# Substitutions in a nanobody designed against a DUF3263 protein

The target is a DUF3263 domain-containing protein from Mycobacteriales, and the sequence used may represent only one domain of it.

Target sequence: MPGLHPSSPAGEHSEETLTAEAVRMLDFARRWAPFGGGDAEDIFTSFGISSQRFFLRVQQLLAEHPSAVPNPAARSRLAAVCADRLQHPDPTGRPAPQAFIT

The binder was a nanobody of 118 residues, numbered here sequentially and not by an antibody scheme.

Starting sequence: EVQLVESGGGLVQPGGSLRLSCAASGYTLSGFAVGWYRQAPGKGREFVAAISDGGETLYADSVKGRFTISRDNSKNTVYLQMNSLRAEDTAVYYCAANPATRAGYRYWGQGTQVTVSS

Co-folded model of the target and the binder:
């Protein structure tokens, strides 16, 4: 049986389509941006990765697919959140009530 | 020194309602995002609801449609109206505040117990 490789040009996209997980990551980050991007525990529960890896991935997605967040104000806010979270790593462990007793 | 104090918890039957309050002293909540979190015995912290300084709201899927977060900056207080309560809502509820200029840092209250039991 001849192996026929299609010789017609595949339509080249100016952007690659996003995976479902990438869309979920962007949606999460957009929703939480007014609140600082989300806590590391919530990110781990949702995506199984550290907050550092999460915000690195979101930052990459914004650079590669800016149309995925078409509102410029929303995109700018999200980029700022990513930069801030990457420069100021979250503390490990978060016993909520003990932070106010000291 | 920043202090957050939760109140309004108690014992209620399934299907009932409670309204939690989170009052701040030592600073004004205007300019802060404020959230509610809960923790049941032997479980980790769970996000419930949050309200930004601009009034944008976010809810966990498990409470959407039943809980409403609101703020009254003139009283320096954030509220969580909890309707249609279920046994799985039983937990200690904590409010937390994040300064609008910093991500990832939060002030936490000492908590108020909510128990939903028949």

All structures and binding changes described here were predicted by a computational model, and none was measured.

The site combined helical residues such as Arg31, Trp32, Glu41 and Arg77 with loop residues such as Pro34, Phe35, Asp39 and Pro97. In the starting complex, the binder's Ala33, Ala50, Ser52 and Leu58 surrounded target Phe35, while its Phe47 lay against Trp32. Salt bridges joined binder Arg45, Glu56 and Arg106 to target Glu41, Arg77 and Asp39, respectively. Each variant was compared with the parent sequence, the best design up to that point.

## Y107K

Replacing the binder's CDR3 residue Tyr107 with lysine gave a predicted loss. The tyrosine had made no stable contact with the target, and the variant could not be docked with confidence, so the contacts left the result unexplained.

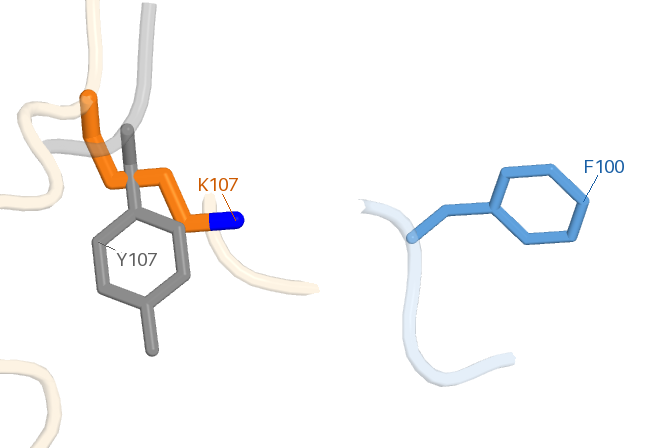
Y107K is shown with target Phe100, with the old side chain in gray, the new one in orange and target residues in blue. Dashes in these pictures mark polar contacts in a single prediction; some don't hold up in repeat predictions, and the text doesn't count them.

## Y107R

Arginine at the same position was also predicted to bind worse, again without a reliable pose. Both substitutions exchanged an aromatic ring for a flexible, positively charged chain. The ring may have supported the binder's own loop, and it stayed in the parent sequence.

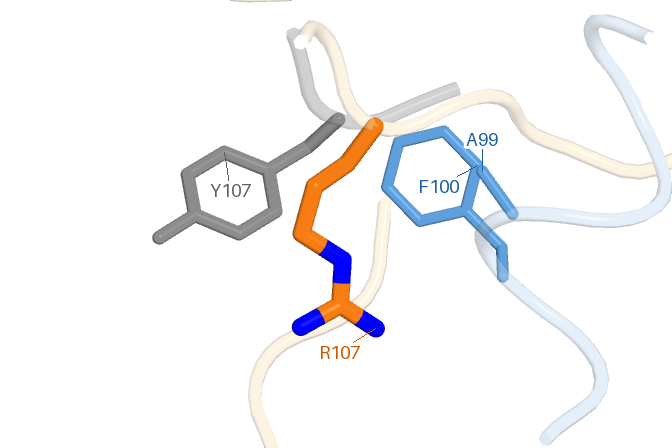
Y107R is overlaid on the parent's pose with target Ala99 and Phe100.

## L58F

With phenylalanine in place of CDR2 Leu58, the binder ranked lower. The leucine had nestled against target Arg31, Trp32 and Phe35, whereas the variant had no dependable binding geometry. Hydrophobicity alone was apparently insufficient, perhaps because a rigid ring fitted this surface less well than a smaller, branched chain.

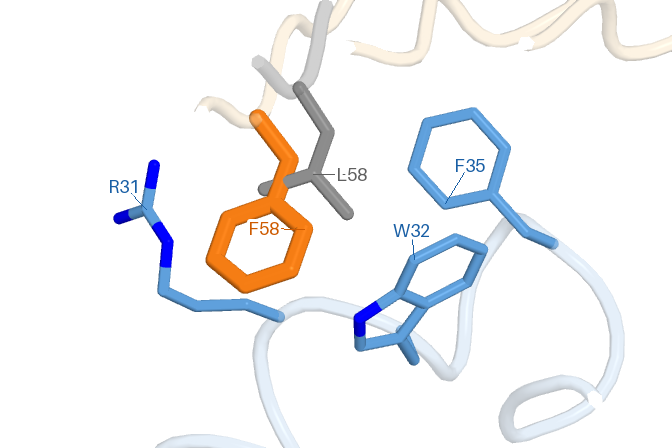
L58F is shown with target Arg31, Trp32 and Phe35.

## A103H

The predicted effect of A103H in CDR3 was neutral. Alanine had rested on target Gly36 and Arg85, but the bulkier histidine only grazed His88, and the binder shifted. Its Arg45 and Tyr94 gained packing against target Phe100, while its Arg106 lost the salt bridge to Asp39. These changes may have offset each other, and alanine was retained.

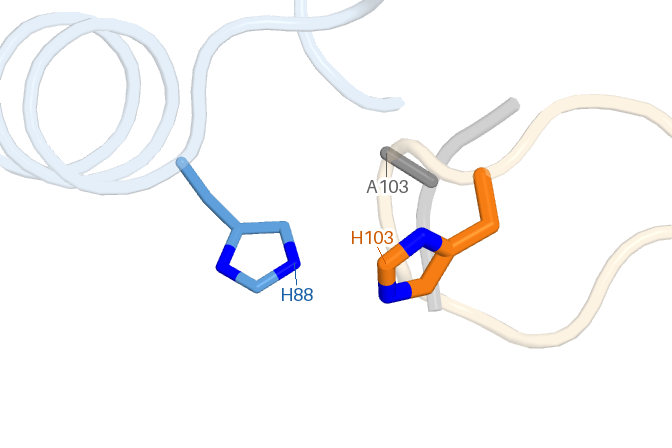
A103H is shown with target His88, the parent being overlaid on the new pose.

## S52V/Y59H/G104V/Y107L

This variant, altered in CDR2 and CDR3, was less likely to bind, by the model. Of the four original residues, only Ser52 had consistently touched the target, at Phe35. Valine might have crowded that ring, but the pose was uncertain and no single substitution could be blamed.

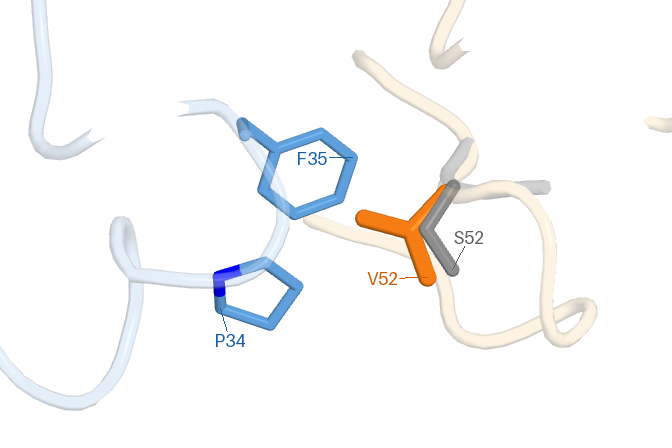
S52V is overlaid on the parent's pose with target Pro34 and Phe35.

## G104N

Asparagine in place of CDR3 Gly104 brought a large predicted gain. Glycine had made no lasting contact, whereas asparagine packed against target Asp90. Elsewhere, binder Glu1 formed a salt bridge with target Arg94, and binder Gln39 met Ala99 and Phe100. A small polar side chain plausibly suited this stretch of target loop, and replacing glycine may also have steadied CDR3. The variant became the parent sequence.

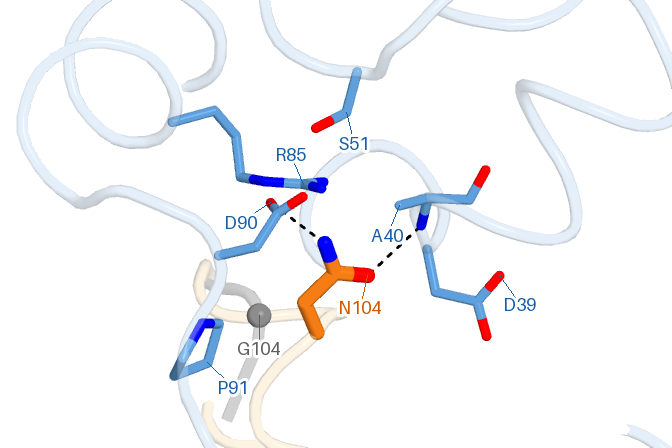
G104N is shown with target residues including Asp39, Arg85, Asp90 and Pro91.

## E56Q/T57F/A100I/T101R

These substitutions, two each in CDR2 and CDR3, were predicted to make binding much worse. Gln56 still lay against target Pro34 but lacked the charge for glutamate's salt bridge to Arg77. Ile100 barely reached Pro34 and lost alanine's backbone hydrogen bond to target Gly36. Phe57 and Arg101, like the threonines before them, only brushed the target. The binder's Glu1 and Tyr107 also lost contact with target Arg94. The broken polar interactions probably contributed, although their effects were not separated.

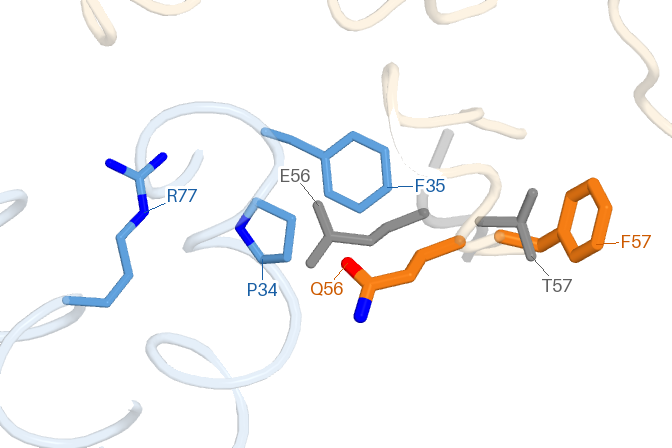
E56Q and T57F are shown with target Pro34, Phe35 and Arg77.

## L58V/A100I/R102K/N104V

The variant combining these substitutions ranked far lower. In the parent, Leu58 had covered the target's Trp32 and Phe35, Ala100 had hydrogen-bonded to Gly36, and Arg102 and Asn104 had leaned on His88 and Asp90. All four positions were thus engaged, and with no trustworthy pose for the variant, the loss could not be apportioned.

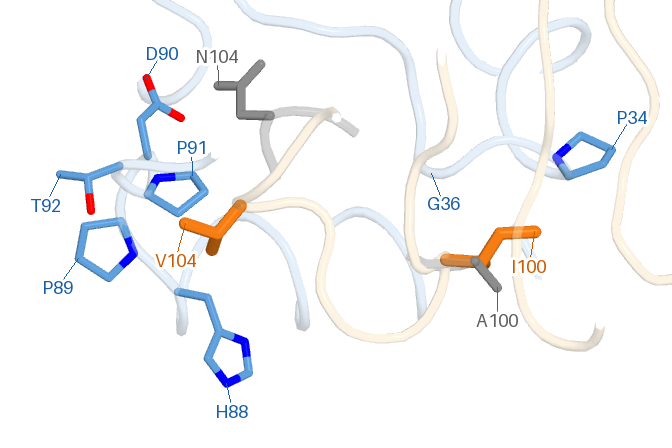
N104V and A100I are overlaid on the parent's pose with target Pro34, Gly36 and His88 through Thr92.

## E56R/A103I/Y105L/Y107S

A large predicted loss followed these four substitutions. Arg56 reversed the charge of a CDR2 residue paired with target Arg77. In CDR3, isoleucine added bulk where Ala103 had fitted against target Gly36, Gly38 and Asp39, and the tyrosines resting on target Thr92 and Arg94 were removed. Repulsion, crowding and lost packing were all possible causes, but the model found no convincing pose.

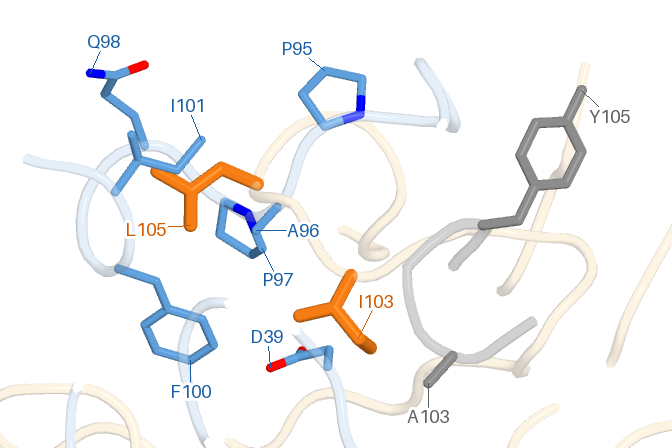
A103I and Y105L are overlaid on the parent's pose with target Asp39 and Pro95 through Ile101.

## N98G

Reducing CDR3 Asn98 to glycine had a negative predicted effect. Asparagine had hydrogen-bonded to the backbone of target Phe35, and glycine made no persistent contact. The salt bridges from binder Glu1 and Arg106 also disappeared. New packing of binder Ala50 on Trp32 and Tyr105 on Asp39 did not compensate, suggesting that the amide helped hold CDR3 in position.

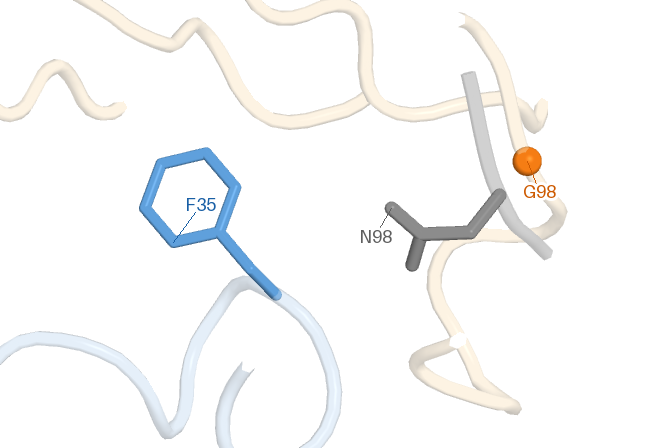
N98G is shown with target Phe35.

## T57K/L58R/T101I/Y105K

By the model, this variant was much less likely to bind. The two threonines had made only glancing contacts, but Leu58 had packed against target Arg31, Trp32 and Phe35, and Tyr105 against Thr92. Arginine at 58 may have been unwelcome beside those rings and a like charge, though the unresolved pose and accompanying substitutions left this uncertain.

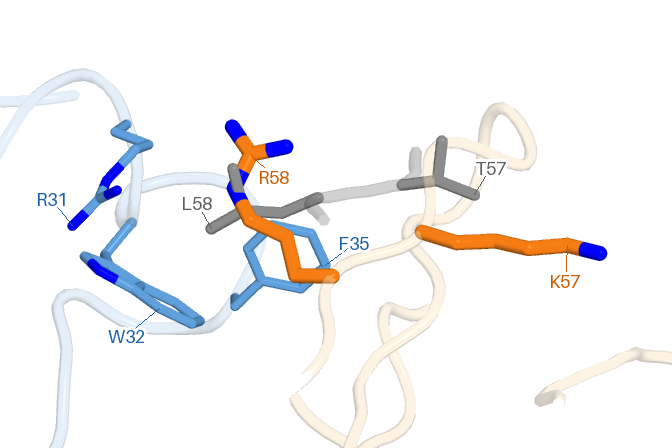
L58R and T57K are shown with target Arg31, Trp32 and Phe35.

## R102A

Shortening CDR3 Arg102 to alanine caused a large predicted loss. Arginine had lain against target His88, while alanine maintained no contact. The binder also lost the backbone hydrogen bond from Ala100 to target Gly36, and its framework residues Gln39 and Tyr94 parted from Ala99 and Pro97. The long side chain therefore seemed to stabilize the interface well beyond its own partner.

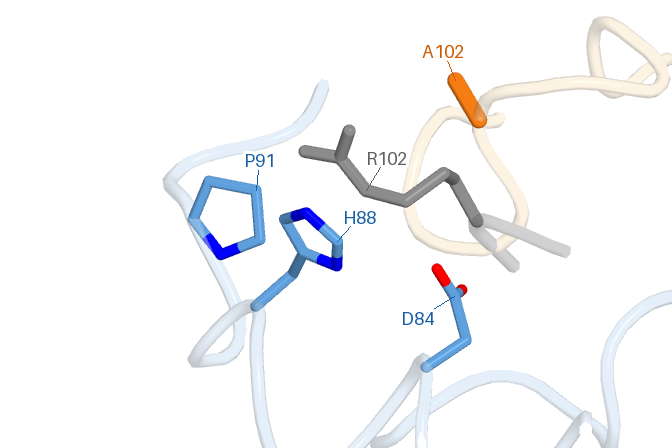
R102A is shown with target Asp84, His88 and Pro91.

## G54R/P99R/Y105E/R106Y

Together, these substitutions were predicted to bind better than the parent sequence. In CDR2, Arg54 packed against target Arg77 despite their like charges, where glycine had made no stable contact. In CDR3, position 99 still had no regular partner, and Glu105 only skimmed target Thr92 and Gly93, giving up tyrosine's packing on Thr92. Tyr106 exchanged arginine's salt bridge to target Asp39 for backbone-to-backbone hydrogen bonds with Thr92 and Arg94.

Binder Ala103 also gained a backbone hydrogen bond to target Asp84, and Trp108 reached Pro95, although some framework contacts were lost, including a hydrogen bond from Tyr37 to target Asp42. Closer pairing of CDR3 with the target's loop may explain the gain, but no substitution could be credited individually. All four were carried into the new parent sequence.

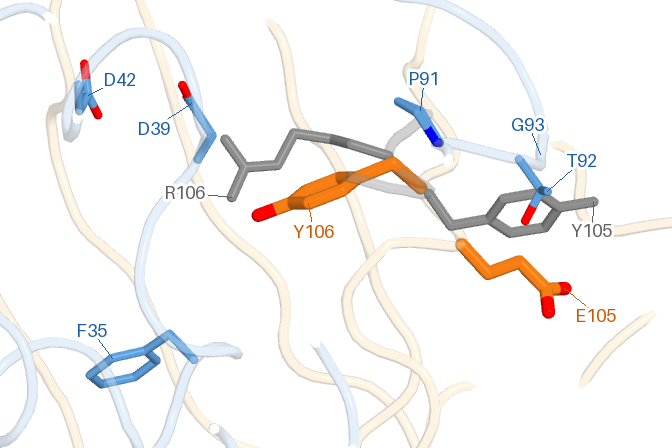
R106Y and Y105E are shown with target residues including Asp39, Pro91, Thr92 and Gly93.

## R54E/R102Y/N104G/E105F

The predicted effect of this combination was strongly negative. Glu54 made no steady contact, even though its charge complemented target Arg77. In the parent, Arg102 had hydrogen-bonded to target His88, and Asn104 to the backbone of His88, Pro89 and Thr92. In the variant the binder moved, leaving Tyr102, Gly104 and Phe105 with only faint contacts around target Trp32, Phe35 and Asp39. Hydrogen bonds from binder Asn98, Ala103 and Tyr106 were lost too, consistent with CDR3 coming loose.

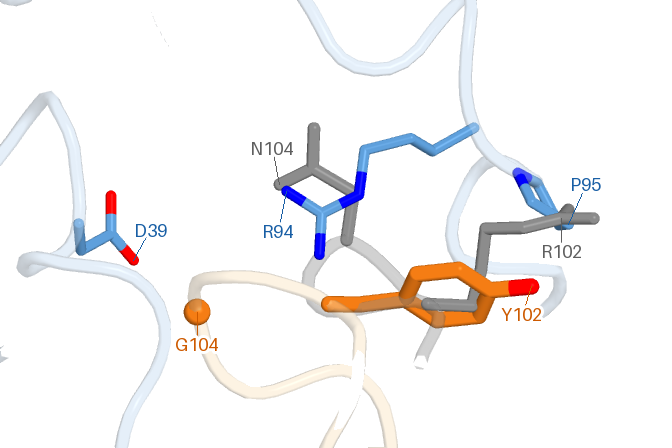
N104G and R102Y are shown with target Asp39, Arg94 and Pro95, the parent being overlaid on the new pose.

## I51F/R54K/R102Y/Y107F

This set of substitutions ranked far below the parent sequence. Ile51 had barely met target Phe35, while Arg54 had packed on Arg77, Arg102 on His88, and Tyr107 on Gly93 and Arg94. No credible pose emerged. Given the result for R102A, losing Arg102 was a reasonable suspect, but its effect was not isolated here.

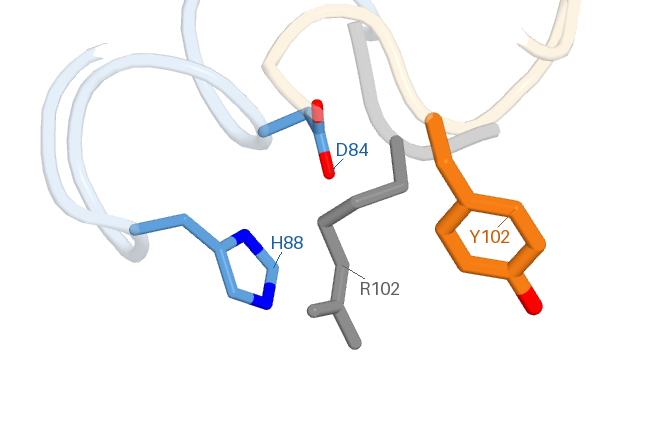
R102Y is shown with target Asp84 and His88.

## R102K

Lysine at position 102 produced a predicted loss despite preserving the charge. It only brushed target Asp84, without arginine's packing and hydrogen bond to His88. Binder Asn104 lost its hydrogen bonds to the His88 and Pro89 backbone, and Arg54 left target Arg77. New packing by binder Ala100 and Thr101 did not make up the difference. As with alanine, the likely deficit was arginine's flat, hydrogen-bonding guanidinium group.

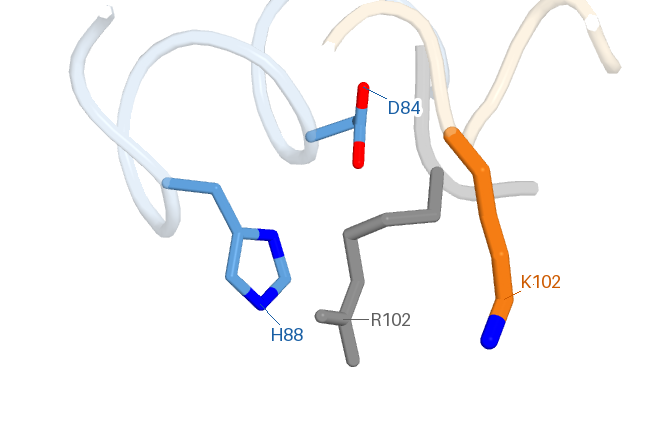
R102K is shown with target Asp84 and His88.

## The resulting design

The best design was G54R/P99R/G104N/Y105E/R106Y. It was predicted to bind far better than the starting nanobody, and its interface was modelled with confidence.

Final sequence: EVQLVESGGGLVQPGGSLRLSCAASGYTLSGFAVGWYRQAPGKGREFVAAISDRGETLYADSVKGRFTISRDNSKNTVYLQMNSLRAEDTAVYYCAANRATRANEYYWGQGTQVTVSS

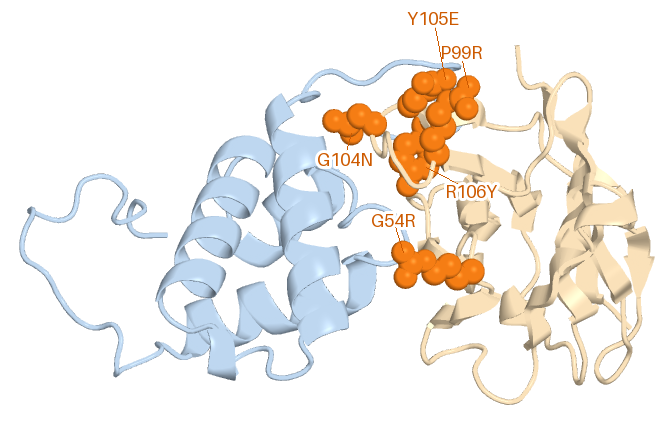
The final complex is shown with the target in pale blue, the binder in pale orange and side chains that differ from the start as orange spheres.

## What the predictions favor

Around target Trp32 and Phe35, the predictions favor compact side chains at binder positions 33, 50 and 52, with Phe47 and Leu58 alongside and Asn98 bonding to the Phe35 backbone. Of these, only Leu58 and Asn98 were replaced singly, each with a predicted loss. Glu56 provides a salt bridge to target Arg77, and Arg54 is tolerated beside it.

Along the target loop from His88 to Arg94, the model favors hydrogen bonding and close fit. The clearest preferences are for binder Arg102 against His88 and a small amide, Asn104, beside Asp90 and the neighboring backbone. Tyr106 adds backbone pairing and Tyr107 adds packing. The framework completes the interface, with Gln39, Arg45, Tyr94 and Trp108 covering target Pro95, Ala96, Pro97 and Phe100, and Arg45 pairing with Asp39 and Glu41.

The predictions argue against phenylalanine at 58, glycine at 98, alanine or lysine at 102, and a positive charge at 107. They also counsel caution in changing several contacting residues at once, since most such variants ranked far lower.